Designing a minibinder against a Bacillaceae spore coat protein

The target is a spore coat protein from Bacillaceae, or possibly one domain of it, with this sequence: MILKMIDLSLMAEHLSVHKAELDKLATFICSIQDAEIKQVATEQYMIMQNHVKVMIALMNPDLNETIGVNDLHKWEPVQINCHQISLGMSQENILTALKSTSETMADTNFNSGLRMKAENVRNIHFHMALQQTMLLNRYIALMEKFIKDTAPESSKEKQKETFQTFKNMFNM

The site is a helical surface where hydrophobic side chains lie among polar and charged ones. A 77-residue minibinder meets it with its second and third helices and the loop between them, starting from this sequence: SNIEDFGLEDKEVKDLAKEAVELLLKKSGASDNIGYATGAPGLALRIVVRLIKAYKRGEVSKETVKSVLKEAIKYFS

Computed backbone of the complex, before any changes:
Amino acid sequence: MILKMIDLSLMAEHLSVHKAELDKLATFICSIQDAEIKQVATEQYMIMQNHVKVMIALMNPDLNETIGVNDLHKWEPVQINCHQISLGMSQENILTALKSTSETMADTNFNSGLRMKAENVRNIHFHMALQQTMLLNRYIALMEKFIKDTAPESSKEKQKETFQTFKNMFNM
Amino acid sequence: SNIEDFGLEDKEVKDLAKEAVELLLKKSGASDNIGYATGAPGLALRIVVRLIKAYKRGEVSKETVKSVLKEAIKYFS
């Protein structure tokens, strides 16, 4: 099937971004210390590697078959060769960066899907976006576990002091 | 409830849309207002709502909107 130029151009952009993000993920996975965080990042790598395979298949002009959601679930185990790499990033910063990738790619894939013309290409991009929201959900749960309470309560003393400061400032 | 029925006519899509939106609202911690949905379920909810509206405008096929709604329910159940 011959694609419209917008479908081809947007997928070419997505493939370039996937290559850069996969290289970054491989580096992060090698530096992750927590087994649970590493498992989610490795799964994201496998899922995104499968996104690349699916998008390349959608670019095949001789494709006569519909690529469906089941094809997005056929990601394979991966072996990442971790040569002696030091990132100089904290484990918390790596986790925050992983979360950001999932969130951004969910938005980008969905927005592109709305602009695409081939229904199969659109459907695949909507599903790719959902897979990133599922990964985002797992990263947020990990952030809550590993990053100390993101919104600690103030003390009664600090709250009262702040209350008095502004009450006085506004002559109340 | 403030959950929109989106004015959908197809019963199959309507039922799936209601199920997906109610689930994602619950998981996001937003009661009945989509505008307060946060986190990953909130992002998924915004995606789902925009997709349902595109379907109603005739921009997305019934098969596609059903497929995406089913996966959203599966991922967040």

Every structure described here, and every gain, loss or lack of change, is a computed estimate rather than a measurement. Each mutant is made from the parent, the best design so far, and compared with it. Replacements are always in the binder.

In binder helix 3, S67 hydrogen-bonds to target H127, and F76 rests against target T133 and N137. What does S67→D + F76→L do? Computed binding goes down sharply, and the starting design remains the parent. The mutant cannot be placed reliably on the target, so there are no contacts to explain the loss or to single out either replacement.

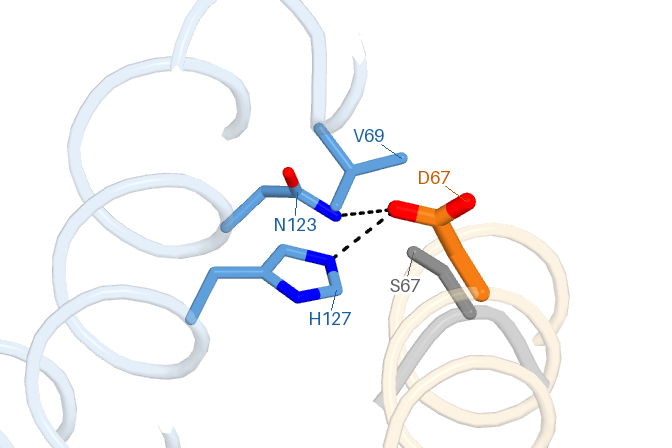
S67→D is shown with the old side chain in gray, the new one in orange, and target V69, N123 and H127 in blue. In every panel, a dashed line is a polar contact in that particular model; a bond that most other predictions lack is treated as absent in the text.

R50, in binder helix 2, lies against target F110 and hydrogen-bonds to target N111. How does R50→H fare? The mutant is predicted to bind much more weakly and is dropped. Histidine touches target F110, L114 and F126 but loses the hydrogen bond, while binder L43, L51 and V60 give up some packing. Arginine's long reach to target N111 may help hold the helix in position.

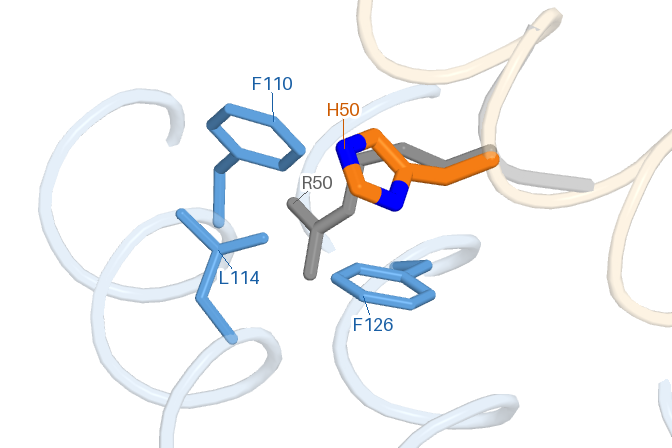
R50→H is shown with target F110, L114 and F126, the old binder overlaid on the new pose.

What happens when S67→Q lengthens the binder side chain that hydrogen-bonds to target H127? The replacement is computed to be strongly unfavorable, and the parent stays. Glutamine bonds to target N123 instead, and the backbone hydrogen bond between binder S61 and target E119 disappears. A longer side chain may fit poorly here and disturb the nearby loop.

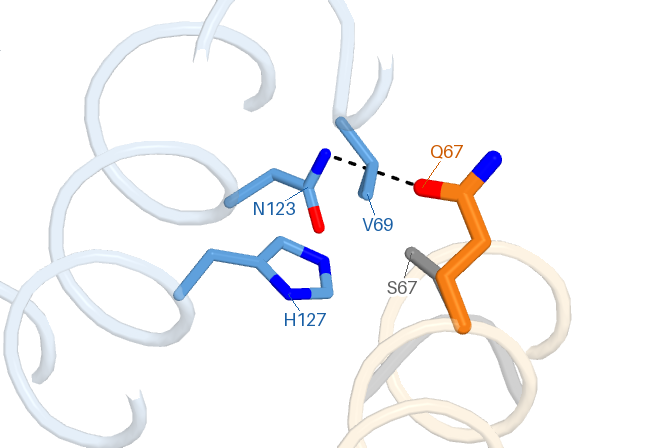
S67→Q is shown beside target V69, N123 and H127.

F76→V puts a small, branched side chain where the binder's ring meets target T133 and N137. What is the effect? Computed binding falls steeply, so valine is not kept. It makes no lasting contact with the target, and contacts shift elsewhere, with binder S61 again losing its backbone hydrogen bond. Valine is probably too short to span the gap.

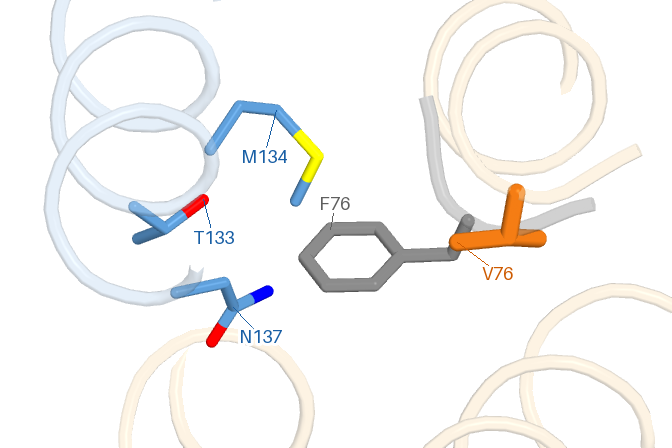
F76→V is shown with target T133, M134 and N137.

Binder A44, in helix 2, touches target T133, while binder A72, in helix 3, touches target L130. What follows from A44→T + A72→H? The pair is computed to be highly unfavorable and is discarded. No dependable bound arrangement emerges. Crowding where alanines sat is plausible, but neither replacement is tested alone.

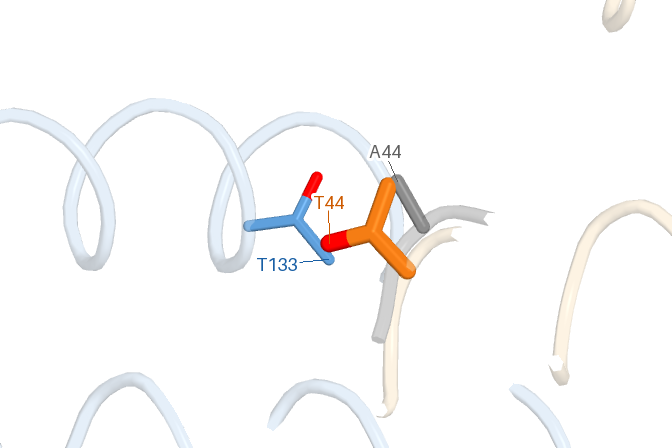
A44→T is shown near target T133, the mutant overlaid on the parent's pose.

L43, in binder helix 2, sits against target E103 and T133. How does binding respond to L43→F? Much weaker binding is predicted, and leucine stays. The ring touches target E103, A106, D107 and L136, but target T133 loses contact with this position and with binder A44 and F76. The bulkier side chain may push its neighbors out of place.

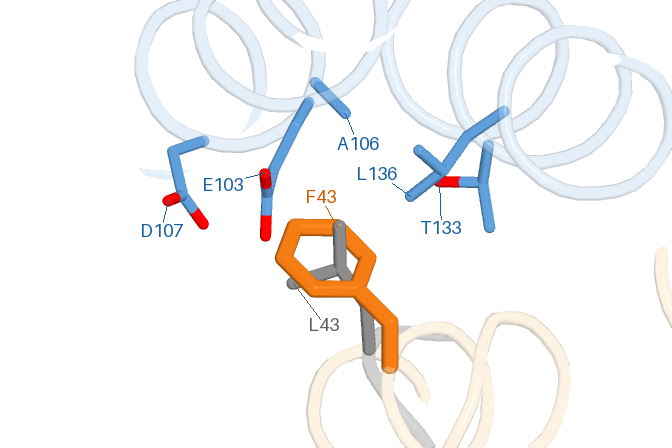
L43→F is shown among target E103, A106, D107, T133 and L136.

A72→I + F76→H changes both the binder alanine beside target L130 and the phenylalanine beside target T133 and N137. What is the result? Computed binding goes down, and the parent is retained. Isoleucine still meets target L130, whereas histidine only grazes target M134. The smaller, more polar ring may cover this surface poorly, though the isoleucine could also contribute.

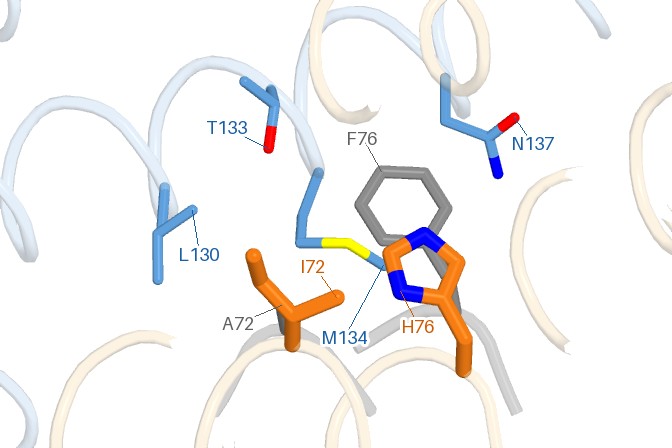
A72→I + F76→H is shown with target L130, T133, M134 and N137.

I47, in binder helix 2, leans on target F110, and binder F76 on target T133 and N137. What does I47→A + F76→K bring? This mutant is predicted to bind far more weakly and is set aside. Its position on the target is too uncertain to read contacts from. Trimming one hydrophobic side chain and giving another position a charge could each cost packing.

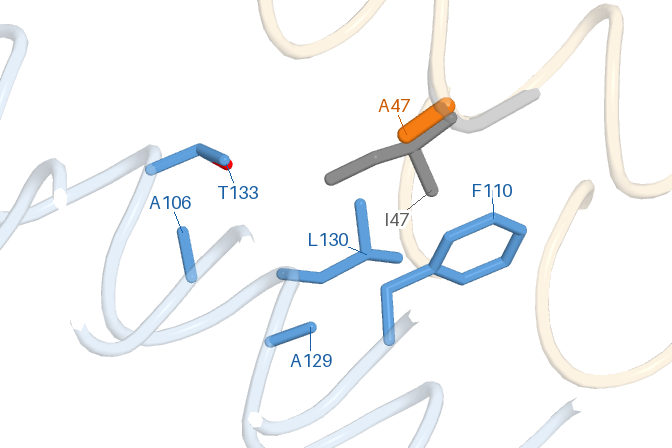
I47→A is shown with target A106, F110, A129, L130 and T133, the mutant overlaid on the parent's pose.

E59, in the binder's loop, has a backbone hydrogen bond with target R122. What does reversing its charge through E59→K do? Computed binding is essentially unchanged, and the parent keeps glutamate. Lysine makes the same bond, which suggests that the backbone matters more here than the side chain's charge.

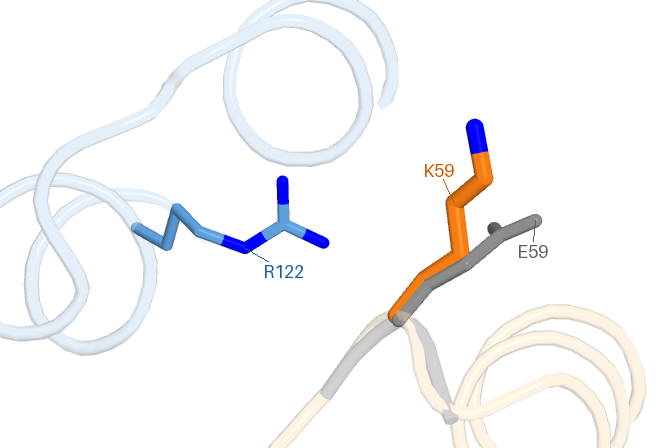
E59→K is shown next to target R122.

Binder L43 contacts target E103 and T133, and binder F76 contacts target T133 and N137. How does the polar pair L43→N + F76→T fare? It is computed to be very unfavorable and is not carried forward. Asparagine touches only target L136, and threonine finds no stable partner. Lost hydrophobic packing is a likely cause, though each replacement's share is unknown.

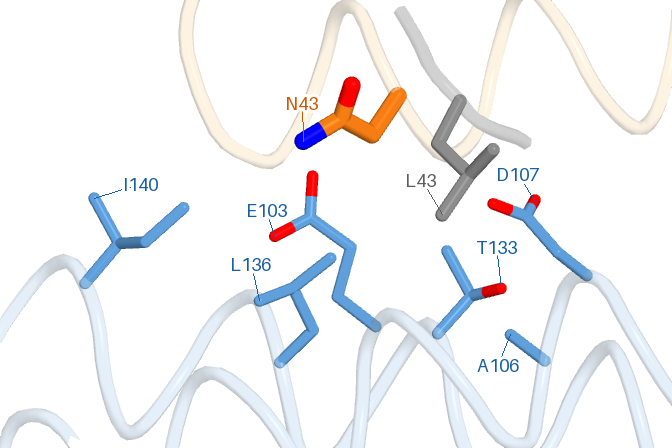
L43→N is shown among target E103, A106, D107, T133, L136 and I140.

F76→W enlarges the binder ring that faces target T133 and N137. What is the effect? The mutant is predicted to bind more tightly and becomes the parent. Tryptophan keeps those partners and adds target M134, while binder E71 gains contact with target L130. Its broad ring probably fills space that the smaller side chains tried here leave open.

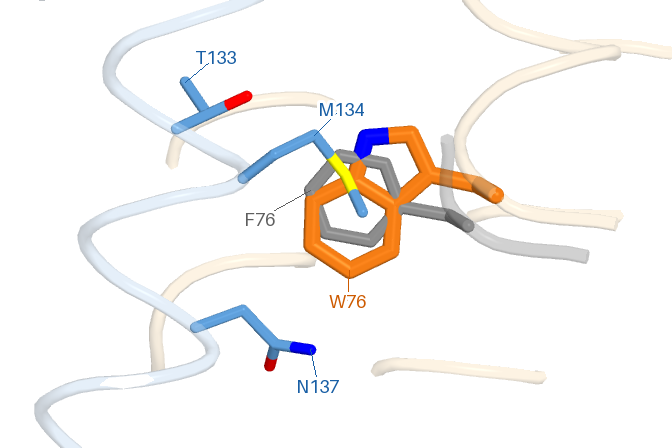
F76→W is shown with target T133, M134 and N137.

G35, in a binder loop, has no lasting target contact, while Y75, in binder helix 3, touches target H73, L130, Q131 and M134. What happens with G35→E + Y75→L? Computed binding goes up, and both replacements join W76 in the new parent. Leucine keeps only the hydrophobic partners, target L130 and M134, and glutamate forms no steady contact. Leucine may suit that patch, or glutamate may act through charge or loop shape, but the contacts do not settle which is responsible.

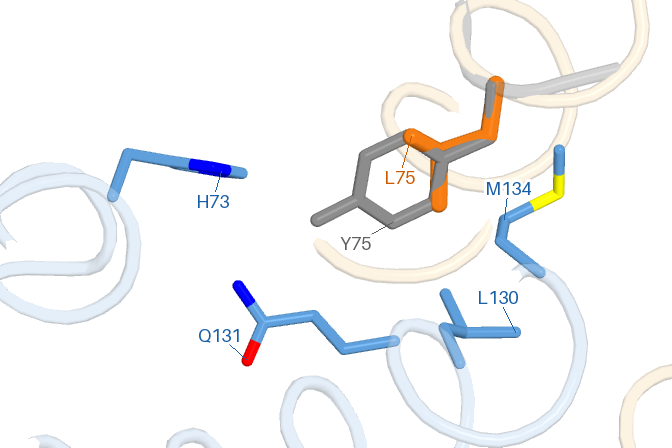
Y75→L is shown with target H73, L130, Q131 and M134.

V68, in binder helix 3, now nestles against target F126 and L130. What does V68→T do? Predicted binding stays about level, and the parent keeps valine. Threonine holds target F126 but loses L130, while binder S67 gains a backbone hydrogen bond with target H127. Threonine's resemblance to valine in shape probably makes it tolerable.

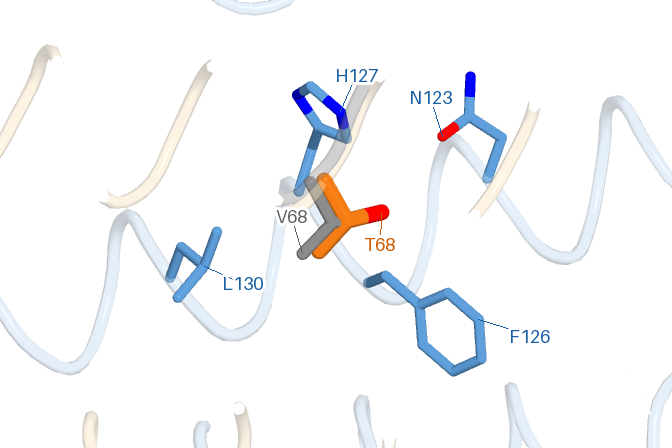
V68→T is shown with target N123, F126, H127 and L130.

E59→D shortens the binder loop residue that has a backbone hydrogen bond with target R122. How does binding respond? The replacement is computed to be neutral and is not adopted. The bond persists, as it does with lysine, again suggesting that this side chain contributes little.

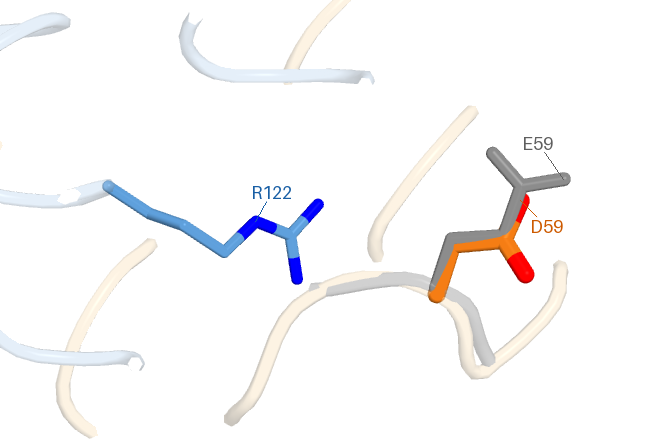
E59→D is shown next to target R122.

I47→V removes a single carbon from the binder side chain that touches target F110. What is the result? Computed binding drops sharply, and isoleucine stays. Valine still touches target F110, so the contacts do not explain the loss. One possibility is that the shorter side chain fills the space less snugly.

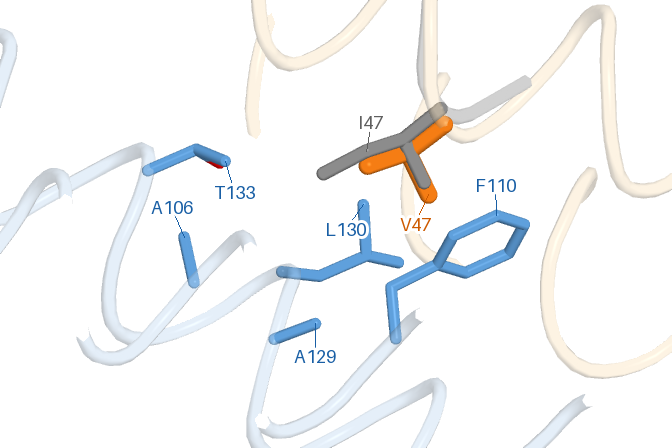
I47→V is shown among target A106, F110, A129, L130 and T133.

Binder E59 has its backbone bond with target R122, and binder V68 lies against target F126 and L130. What comes of E59→D + V68→T? The mutant is predicted to bind about as well as the parent, which stays in place. Aspartate keeps the bond, threonine touches only target F126, and binder S67 again gains a backbone bond with target H127. The replacements appear to act independently.

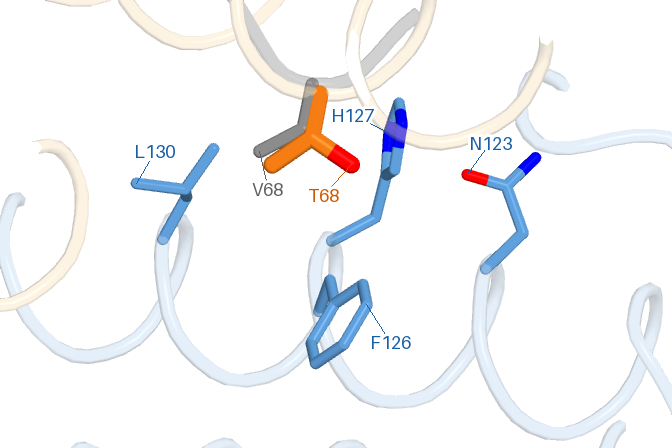
V68→T is shown beside target N123, F126, H127 and L130.

With binder I47 against target F110 and binder V68 against target F126 and L130, how does I47→M + V68→T fare? Computed binding hardly moves, so neither replacement is kept. Methionine reaches target F110, A129, L130 and T133, and threonine behaves as before. Since V68→T alone is neutral, methionine seems an adequate substitute for isoleucine, perhaps because it has similar hydrophobic bulk, although its wider reach brings no predicted gain.

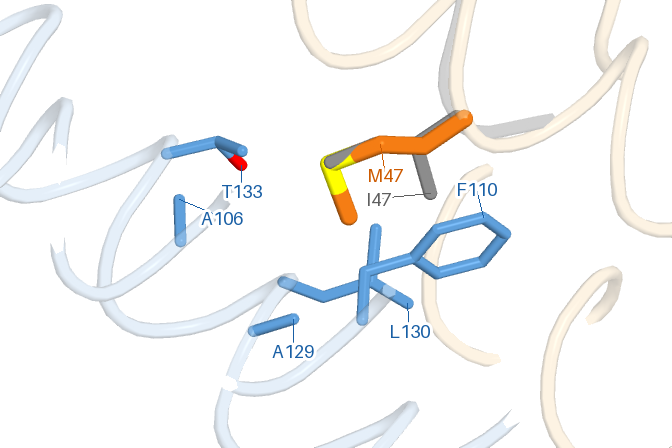
I47→M is shown among target A106, F110, A129, L130 and T133.

E22, in binder helix 1, makes no sustained contact with the target. What does E22→D do? The computed effect is neutral, and the parent is unchanged. Aspartate also stays clear of the target and carries the same charge, which probably explains the result.

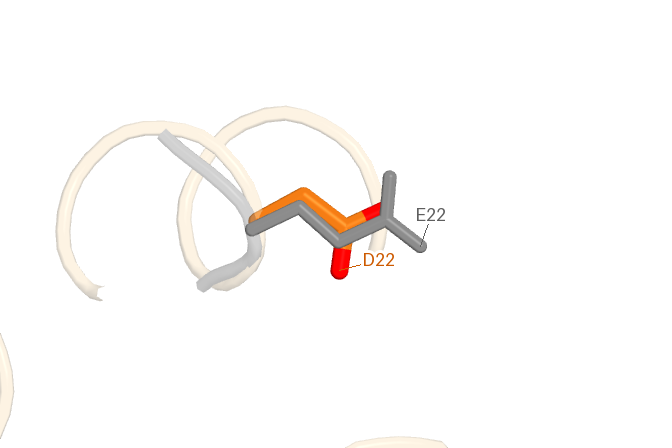
E22→D is shown with no target residue near enough to draw.

The best design overall carries G35→E + Y75→L + F76→W. Its interface is modelled with confidence, and it is predicted to bind more tightly than the starting design. Its sequence is: SNIEDFGLEDKEVKDLAKEAVELLLKKSGASDNIEYATGAPGLALRIVVRLIKAYKRGEVSKETVKSVLKEAIKLWS

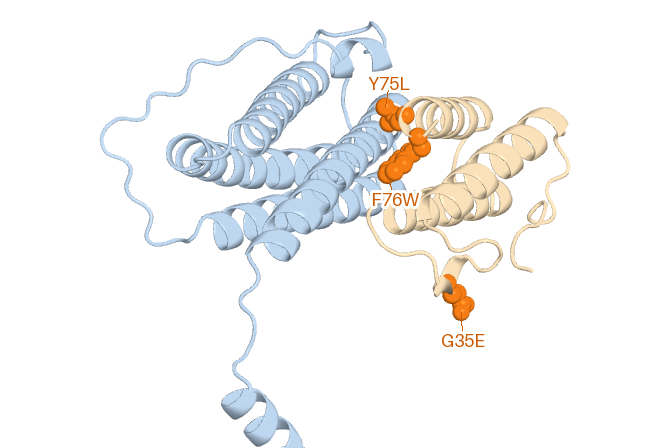
The whole final complex is shown with the target in pale blue, the binder in pale orange, and the side chains that differ from the start as orange spheres.

Against this target, the predictions favor closely fitted hydrophobic side chains over target F110, F126, L130, T133 and M134. The clearest preference is for a large aromatic at binder position 76, where tryptophan improves on phenylalanine and valine is far worse. Binder position 47 favors the bulk of isoleucine or methionine over valine, while position 43 favors leucine over phenylalanine, so extra size helps only in some places. Binder L75 and E35 are favored as a pair, with their separate effects unknown.

Among the binder's polar contacts, the predictions favor keeping R50 near target N111 and the small S67 near target H127. Binder S61 and T64 hydrogen-bond to target E119, but no replacement tests them. There is more freedom at binder position 68, which accepts valine or threonine, at 59, which accepts either charge, and at 22, which accepts either acidic residue.

The predictions also argue against enlarging binder A44 and A72 together, and against the combinations that put smaller or polar residues at binder positions 43, 47 and 76. Touching more of the target is not enough in itself: the favored designs fill the available space while leaving the surrounding packing and hydrogen bonds largely intact.